# Mutations at a nanobody interface with a core-binding domain protein

The target was a core-binding (CB) domain-containing protein from Oscillospiraceae.

Target sequence: MEELFKEWLANHTTLSANSVYKYSRAIVSISNDMISEKVLSASLYTITSSGDLTPLIKEIYSNASFMQKDKRGNKMYSNALNHYYDFLKER

Starting nanobody, numbered sequentially along the chain: QVQLQESGGGLVQPGGSLRLSCAASGSISGFDFLGWYRQPPGKQREWVATILNDGTTWYADSVKGRFAISRDNAKNTVYLQMNDLKPEDTAVYYCNADNLYSDSWGQGTQVTVSS

Structure prediction before any mutation:
């Protein structure tokens, strides 16, 4: 899923190459953090449906550690989740 | 709030090399993305290189093959090895972590490439 998401970002957005790479890898970081926090049981890249992603995003946004990291990163992580949702919705 | 301090700039002849350092006031191991940016005279700040916590790197086309970014989490330091320097590499160089904005940018370090 990571490579497909990266290709989709490059082809469907005006993001720079740096941003495409950062967003695709931000999903990995979110997944690892949320597995450690026991919010997730597996990587978000195992989610292939926007409908299945929606409740997980809500749980992630309820996590204080995630919100602090996202604020520090000027919403890079929440923007990555929004892009991943759009990718799943459009496939 | 982590503070970042760049150093290692200077005056160098074309074809020369410099190594820049970015020292953090705290741990960098919690940052996924560390990067170097530069602001050429009279131009906007532009991205140069990025390194992930796992060592993965990527570069702007203008510096690919000449610059190398690295990180030392034990020393809370990011490096930029700049080889085969050209006059167009003249800029103030900045480091940044996890896409932090201007209130986290240091003063930078001046690199001047001139014959």

All structures and binding outcomes were computed, and none was measured experimentally.

## The CDR loops around target Arg25 and Arg72

Round 1 mutated nanobody phenylalanine 33 to threonine and aspartate 54 to asparagine, and interaction with the target was predicted to be strongly disfavoured. In the parent, Phe33 (CDR1) lay against target Lys22, Arg25, Ala26 and Met76, while Asp54 (CDR2) formed a salt bridge with Arg25. The variant could not be placed reliably, perhaps because it lacked both the ring and the charge.

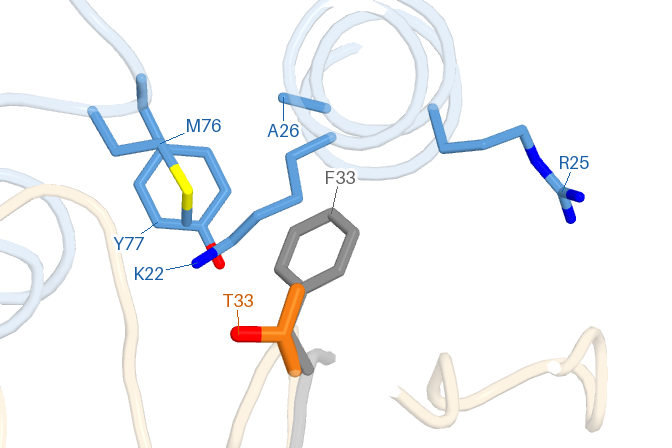
Phenylalanine 33 to threonine, overlaid on the parent's pose near target Lys22, Arg25 and Met76, with the old side chain gray, the new one orange and target residues blue. Here and below, any dashes link polar atoms that lie close in one sampled model; the text goes by what most predictions agree on, which may be fewer bonds.

Round 2 changed asparagine 99 to arginine and leucine 100 to aspartate in CDR3. The predicted grip was far looser than before. Asn99 had hydrogen-bonded to target Lys22, and Leu100 had rested on target Arg72. No dependable pose emerged to show whether the new charges found partners.

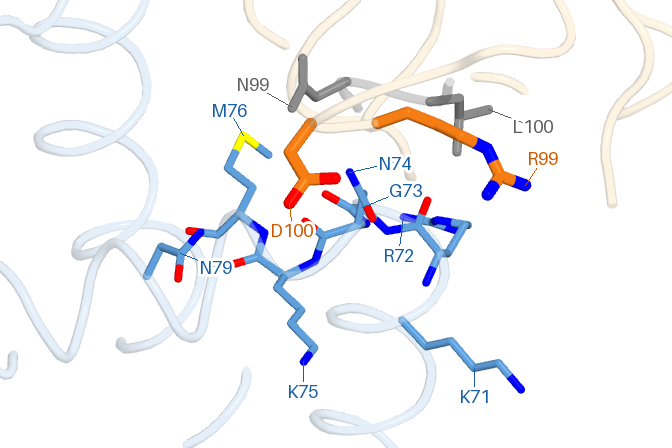
Asparagine 99 to arginine and leucine 100 to aspartate, overlaid on the parent's pose near target Arg72 and Met76.

In round 3, carrying phenylalanine 31 to tyrosine and aspartate 98 to glutamate, the nanobody was greatly impaired in predicted binding. Both original residues met target Arg72, Phe31 through packing and Asp98 through a salt bridge; Asp98 also hydrogen-bonded to target Tyr77. Although both mutations were conservative, the pose became uncertain, and the contacts did not explain why.

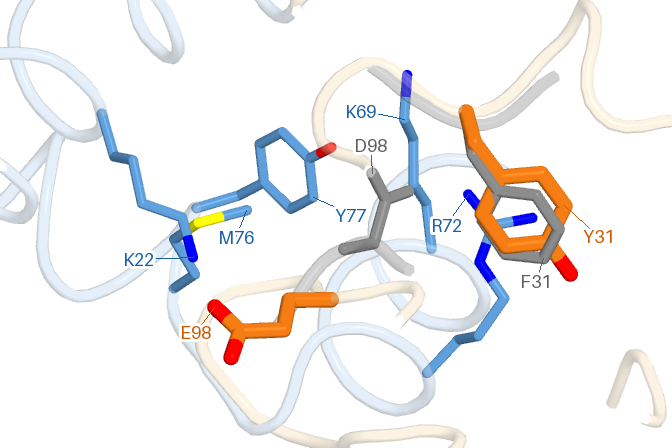
Phenylalanine 31 to tyrosine and aspartate 98 to glutamate, overlaid on the parent's pose near target Arg72 and Tyr77.

With phenylalanine 33 to tyrosine and aspartate 54 to glycine applied in round 4, modelled binding was sharply reduced. Tyrosine kept a ring at position 33 but added a hydroxyl, while glycine removed the acid that paired with target Arg25. Either could have accounted for the lack of a reliable pose.

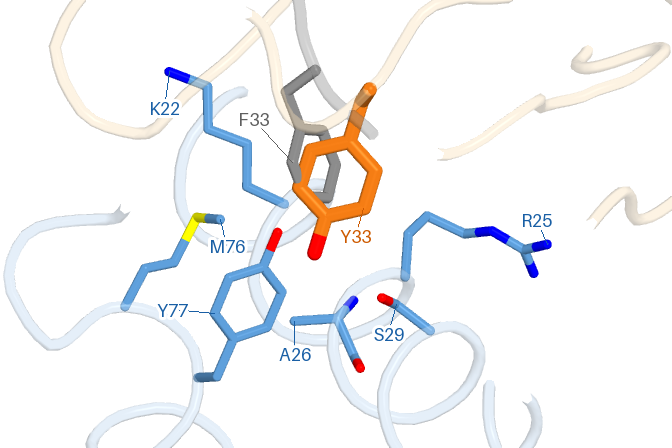
Phenylalanine 33 to tyrosine near target Lys22, Arg25, Ala26 and Met76.

Round 5 combined threonine 56 to lysine with asparagine 99 to arginine, and the predicted interaction was heavily disfavoured. Thr56 had only grazed target Arg25, whereas Asn99 had bonded to target Lys22. The variant had no well-defined placement. Arg99 was shared with round 2, making it a suspect, though it was never tested alone.

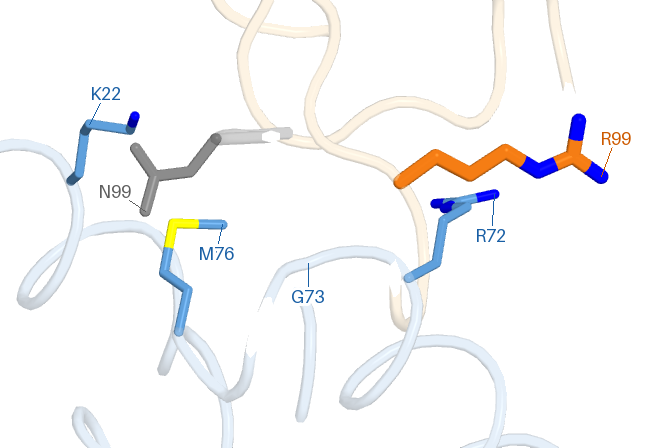
Asparagine 99 to arginine, overlaid on the parent's pose near target Lys22, Arg72 and Met76.

## The surface around target Asn18 and Lys22

Round 6 took phenylalanine 33 to leucine and threonine 50 to leucine, giving a much looser predicted grip. Leucine lacked the flat face that Phe33 had offered the target, and it could not reproduce the hydrogen bond from Thr50 (CDR2) to target Asn18. No trustworthy pose was obtained.

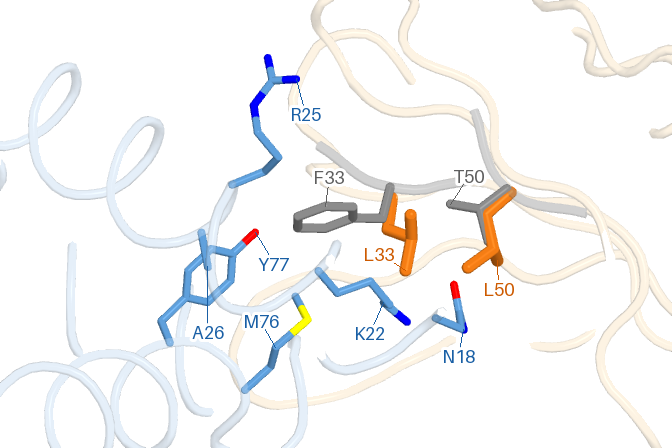
Phenylalanine 33 and threonine 50 to leucine, overlaid on the parent's pose near target Asn18, Lys22 and Arg25.

Round 7 paired phenylalanine 33 to tyrosine with tyrosine 101 to alanine, and the nanobody was impaired in predicted binding. Its pose was unresolved. Tyr101 (CDR3) had made no consistent target contact, so the added hydroxyl at the closely packed position 33 was a plausible cause, although an effect on CDR3 shape remained possible.

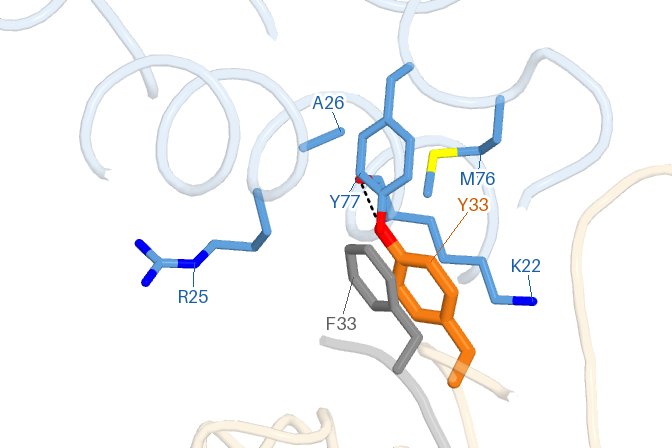
Phenylalanine 33 to tyrosine near target Lys22, Arg25, Met76 and Tyr77.

With threonine 50 to aspartate and asparagine 99 to aspartate in round 8, computed binding was greatly reduced. These mutations replaced the neutral hydrogen-bonding partners of target Asn18 and Lys22, respectively, and left no credible pose. Adding acids was evidently not enough, even against a surface rich in lysine and arginine.

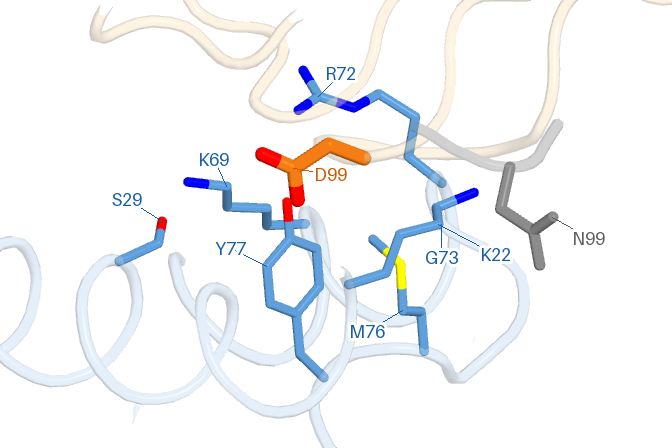
Asparagine 99 to aspartate, overlaid on the parent's pose near target Lys22, Lys69 and Arg72.

Round 9 introduced glycine 30 to arginine and threonine 50 to methionine, and interaction was predicted to be strongly disfavoured. The Gly30 backbone had hydrogen-bonded to target Arg72, which another arginine might repel. Methionine also lacked the hydroxyl that suited target Asn18. The variant could not be positioned with confidence, and the starting design remained the parent.

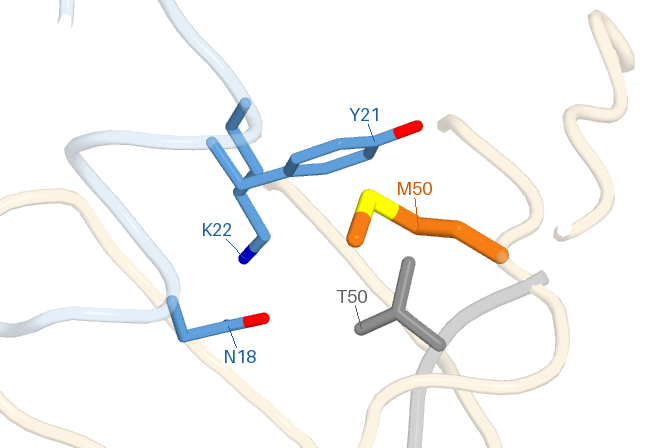
Threonine 50 to methionine near target Asn18, Tyr21 and Lys22.

## CDR2 beside target Arg25

Round 10 mutated leucine 52 to phenylalanine and threonine 56 to lysine. The predicted grip was far tighter than before, and both mutations were carried forward into a new parent. Leu52 had contacted target Arg25, whereas Phe52 covered both Arg25 and Ser29. Lys56 lay against Arg25, which threonine had only brushed. Nanobody Trp58 also reached Arg25, while Leu100 left target Arg72.

An aromatic ring and the hydrocarbon stem of lysine can both pack along an arginine, so fuller enclosure of Arg25 may have produced the gain. The mutations' separate shares were unknown, and Lys56 had not sufficed alongside Arg99 in round 5.

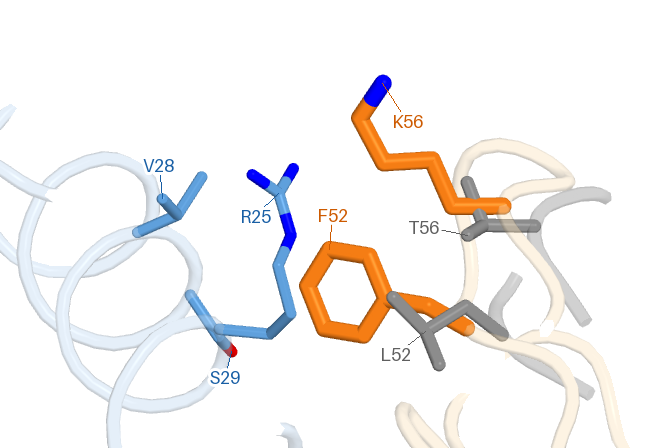
Leucine 52 to phenylalanine and threonine 56 to lysine near target Arg25, Val28 and Ser29.

## CDR3 and its neighbours near target Arg72

In round 11, carrying aspartate 98 to glutamate and asparagine 99 to arginine, the nanobody was impaired in predicted binding relative to the new parent. The Asp98 salt bridge to target Arg72 gave way to glancing contacts. Asn99 had rested on target Met76; Arg99 instead met target Gly73 and the Arg72 backbone, and its own backbone bonded to target Lys22. Nanobody Gly30 and Phe31 lost Arg72, and Tyr101 lost target Asn74. The long, positive side chain may have gained its contacts by disturbing its neighbours.

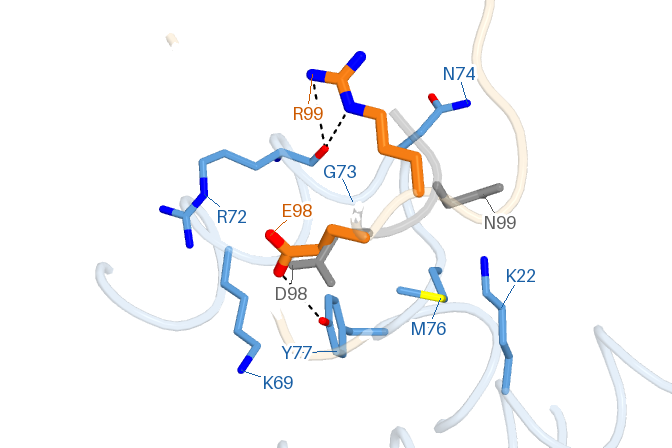
Aspartate 98 to glutamate and asparagine 99 to arginine near target Lys22, Arg72, Gly73 and Met76.

With aspartate 98 to glutamate and tyrosine 101 to aspartate in round 12, predicted binding was enhanced, and this variant became the parent. Glu98 kept the salt bridge to target Arg72 and added hydrogen bonds to target Tyr77 and, through its backbone, Lys22. Asp101 only skimmed target Asn74, where tyrosine had packed, but the nanobody's Asn99 backbone now bonded to that residue. Phe33 also reached target Tyr77.

Glutamate's extra reach may have helped here. It had also appeared in the weaker variants of rounds 3 and 11, so any benefit seemed to depend on the surrounding residues.

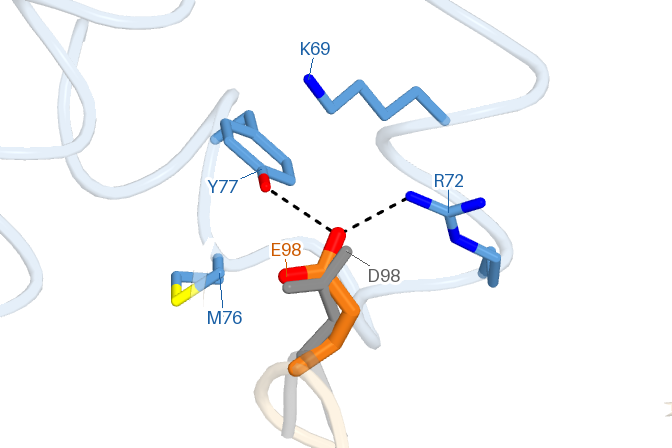
Aspartate 98 to glutamate near target Lys69, Arg72, Met76 and Tyr77.

Round 13 changed aspartate 32 to asparagine and asparagine 99 to threonine, and the modelled interaction was strongly disfavoured. Asp32 (CDR1) had formed a salt bridge with target Lys69 and hydrogen bonds with Ser29 and Tyr77. Asn99 had engaged target Asn74 and Met76. Loss of the charge, or a branched residue altering CDR3, might explain why no reliable pose remained.

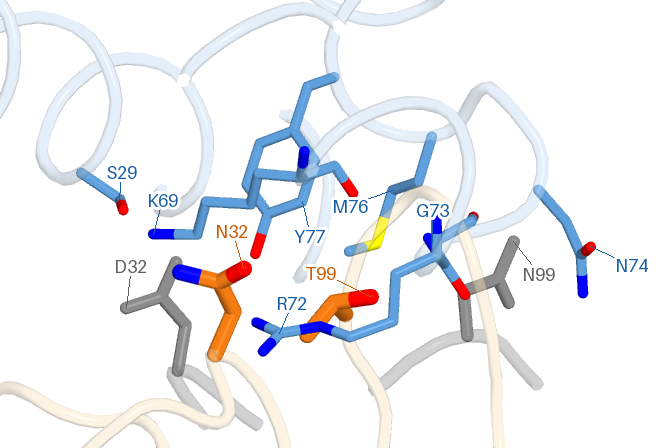
Aspartate 32 to asparagine and asparagine 99 to threonine, overlaid on the parent's pose near target Lys69, Asn74 and Tyr77.

Round 14 made threonine 50 to leucine and asparagine 99 to tryptophan, and the predicted grip was looser. Leu50 traded the hydrogen bond to target Asn18 for packing against Lys22. Trp99 gave up target Asn74 and Met76 and scarcely reached Arg72. Framework Trp47 gained target Tyr21, but Gly30 and Phe31 lost target Arg72, and Phe33 lost target Tyr77. The added hydrophobic bulk apparently did not compensate.

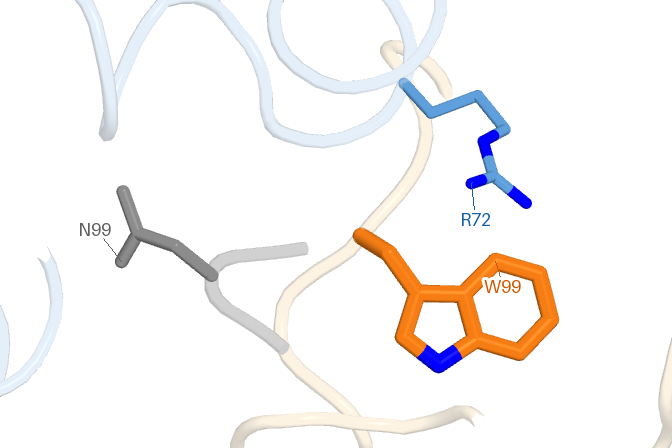
Asparagine 99 to tryptophan near target Arg72, with the parent overlaid on the new pose.

## CDR2 along the target helix from Asn18 to Ser29

In round 15, carrying phenylalanine 52 to aspartate and lysine 56 to aspartate, the nanobody was severely impaired in predicted binding. Asp52 formed a salt bridge with target Arg25 but gave up the ring's packing against Arg25 and Ser29, and Asp56 made only slight contact with Arg25. Phe33 lost target Tyr77, and Asn99 lost target Asn74. With nanobody Asp54 already supplying a countercharge, covering Arg25 seemed more valuable than adding acids.

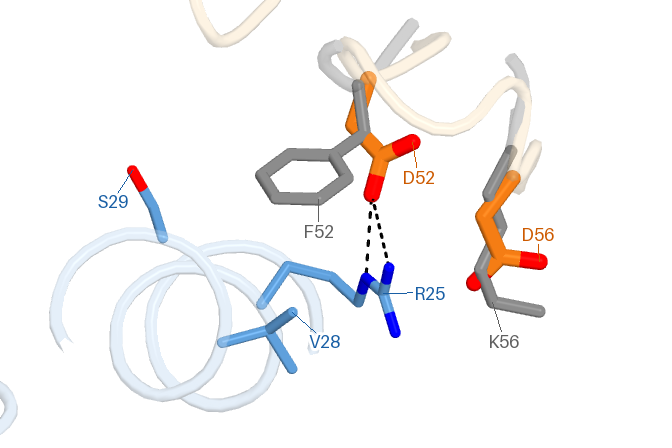
Phenylalanine 52 and lysine 56 to aspartate near target Arg25, Val28 and Ser29.

With asparagine 53 to proline and glutamate 98 to aspartate in round 16, predicted binding was greatly reduced, and the pose was indeterminate. Asn53 had been marginal to target Ser29, but proline could have distorted CDR2. Shortening Glu98 may also have weakened its links to target Lys22, Arg72 and Tyr77, although earlier parents had accommodated aspartate there.

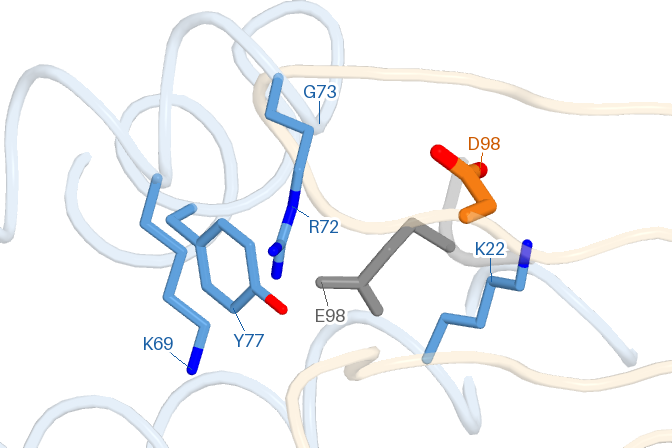
Glutamate 98 to aspartate, overlaid on the parent's pose near target Lys22, Arg72 and Tyr77.

Round 17 combined glycine 30 to serine with tryptophan 58 to tyrosine, and interaction was predicted to be heavily disfavoured. Ser30 kept the backbone bond to target Arg72. Trp58 had hydrogen-bonded to target Asn18 and spanned Tyr21, Lys22 and Arg25, whereas Tyr58 retained only Tyr21. Phe33 also lost target Tyr77, and the backbones of Glu98 and Asn99 lost target Lys22 and Asn74, respectively. The smaller ring was the likelier cause.

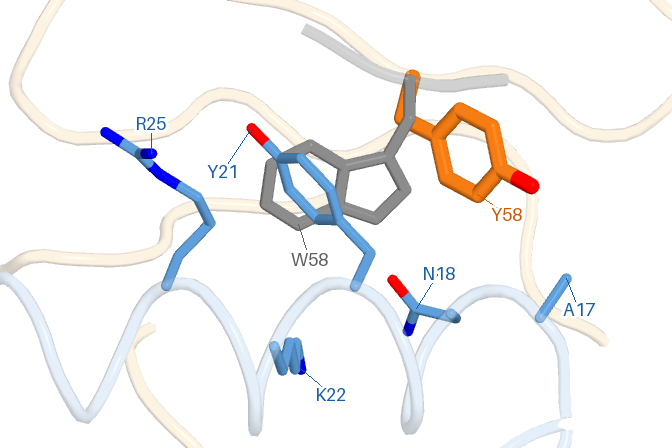
Tryptophan 58 to tyrosine near target Asn18, Tyr21, Lys22 and Arg25.

Round 18 took phenylalanine 52 to leucine and tryptophan 58 to tyrosine, leaving a far looser predicted grip. Both original rings had bordered target Arg25, and shrinking them together probably uncovered it, though no dependable pose was available to confirm this.

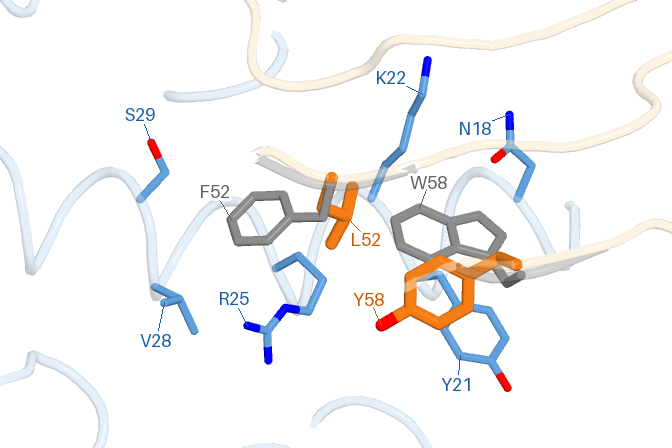
Phenylalanine 52 to leucine and tryptophan 58 to tyrosine, overlaid on the parent's pose near target Tyr21, Arg25 and Ser29.

In round 19, carrying tryptophan 58 to phenylalanine and glutamate 98 to arginine, the nanobody was greatly impaired in predicted binding. Its pose shifted. Phe58 lay against target Ala17, Asn18 and Tyr21 without tryptophan's hydrogen bond. Arg98 abandoned the salt bridge to target Arg72, instead bonding to the target's Gly73 backbone and contacting Met76. Phe52 and Asp54 found new contacts around target Tyr21, but Gly30 and Phe31 lost target Arg72, and Asp32 lost its salt bridge to target Lys69. Charge reversal beside these basic residues may have displaced the nanobody.

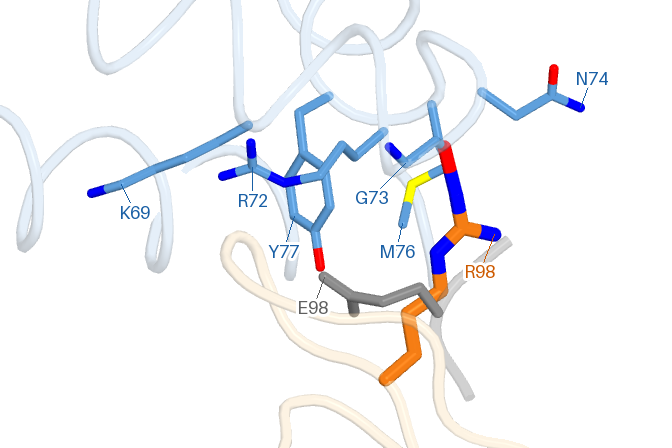
Glutamate 98 to arginine near target Lys69, Arg72, Gly73 and Met76.

## The whole interface

The best design came from round 12 and carried Phe52, Lys56, Glu98 and Asp101. Its predicted binding was far better than that of the starting design, and its interface was modelled with moderate confidence.

Final sequence: QVQLQESGGGLVQPGGSLRLSCAASGSISGFDFLGWYRQPPGKQREWVATIFNDGKTWYADSVKGRFAISRDNAKNTVYLQMNDLKPEDTAVYYCNAENLDSDSWGQGTQVTVSS

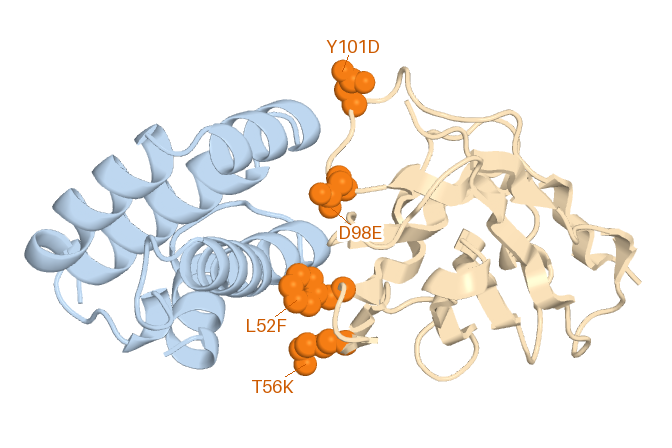
The final complex, with the target pale blue, the nanobody pale orange and side chains differing from the start shown as orange spheres.

Because mutations came in pairs, preferences at single positions were inferences. The predictions favoured enclosing target Arg25 with nanobody Phe33, Phe52, Trp58 and the long side chain of Lys56, with Asp54 as its countercharge. Target Asn18 was best served by hydrogen bonds from Trp47, Thr50 and Trp58. Target Lys69, Arg72 and Tyr77 called for well-placed acids, Asp32 and Glu98 (the latter accompanied by Asp101), supported by Gly30 and Phe31 against Arg72. A compact Asn99 suited target Asn74 and Met76.

The predictions disfavoured variants that replaced Phe33, Thr50 or Asn99, shrank Trp58, neutralised Asp32 or Asp54, or put arginine at positions 30, 98 or 99. On this basic surface, they favoured acids at specific sites, with aromatic packing around Arg25 kept intact.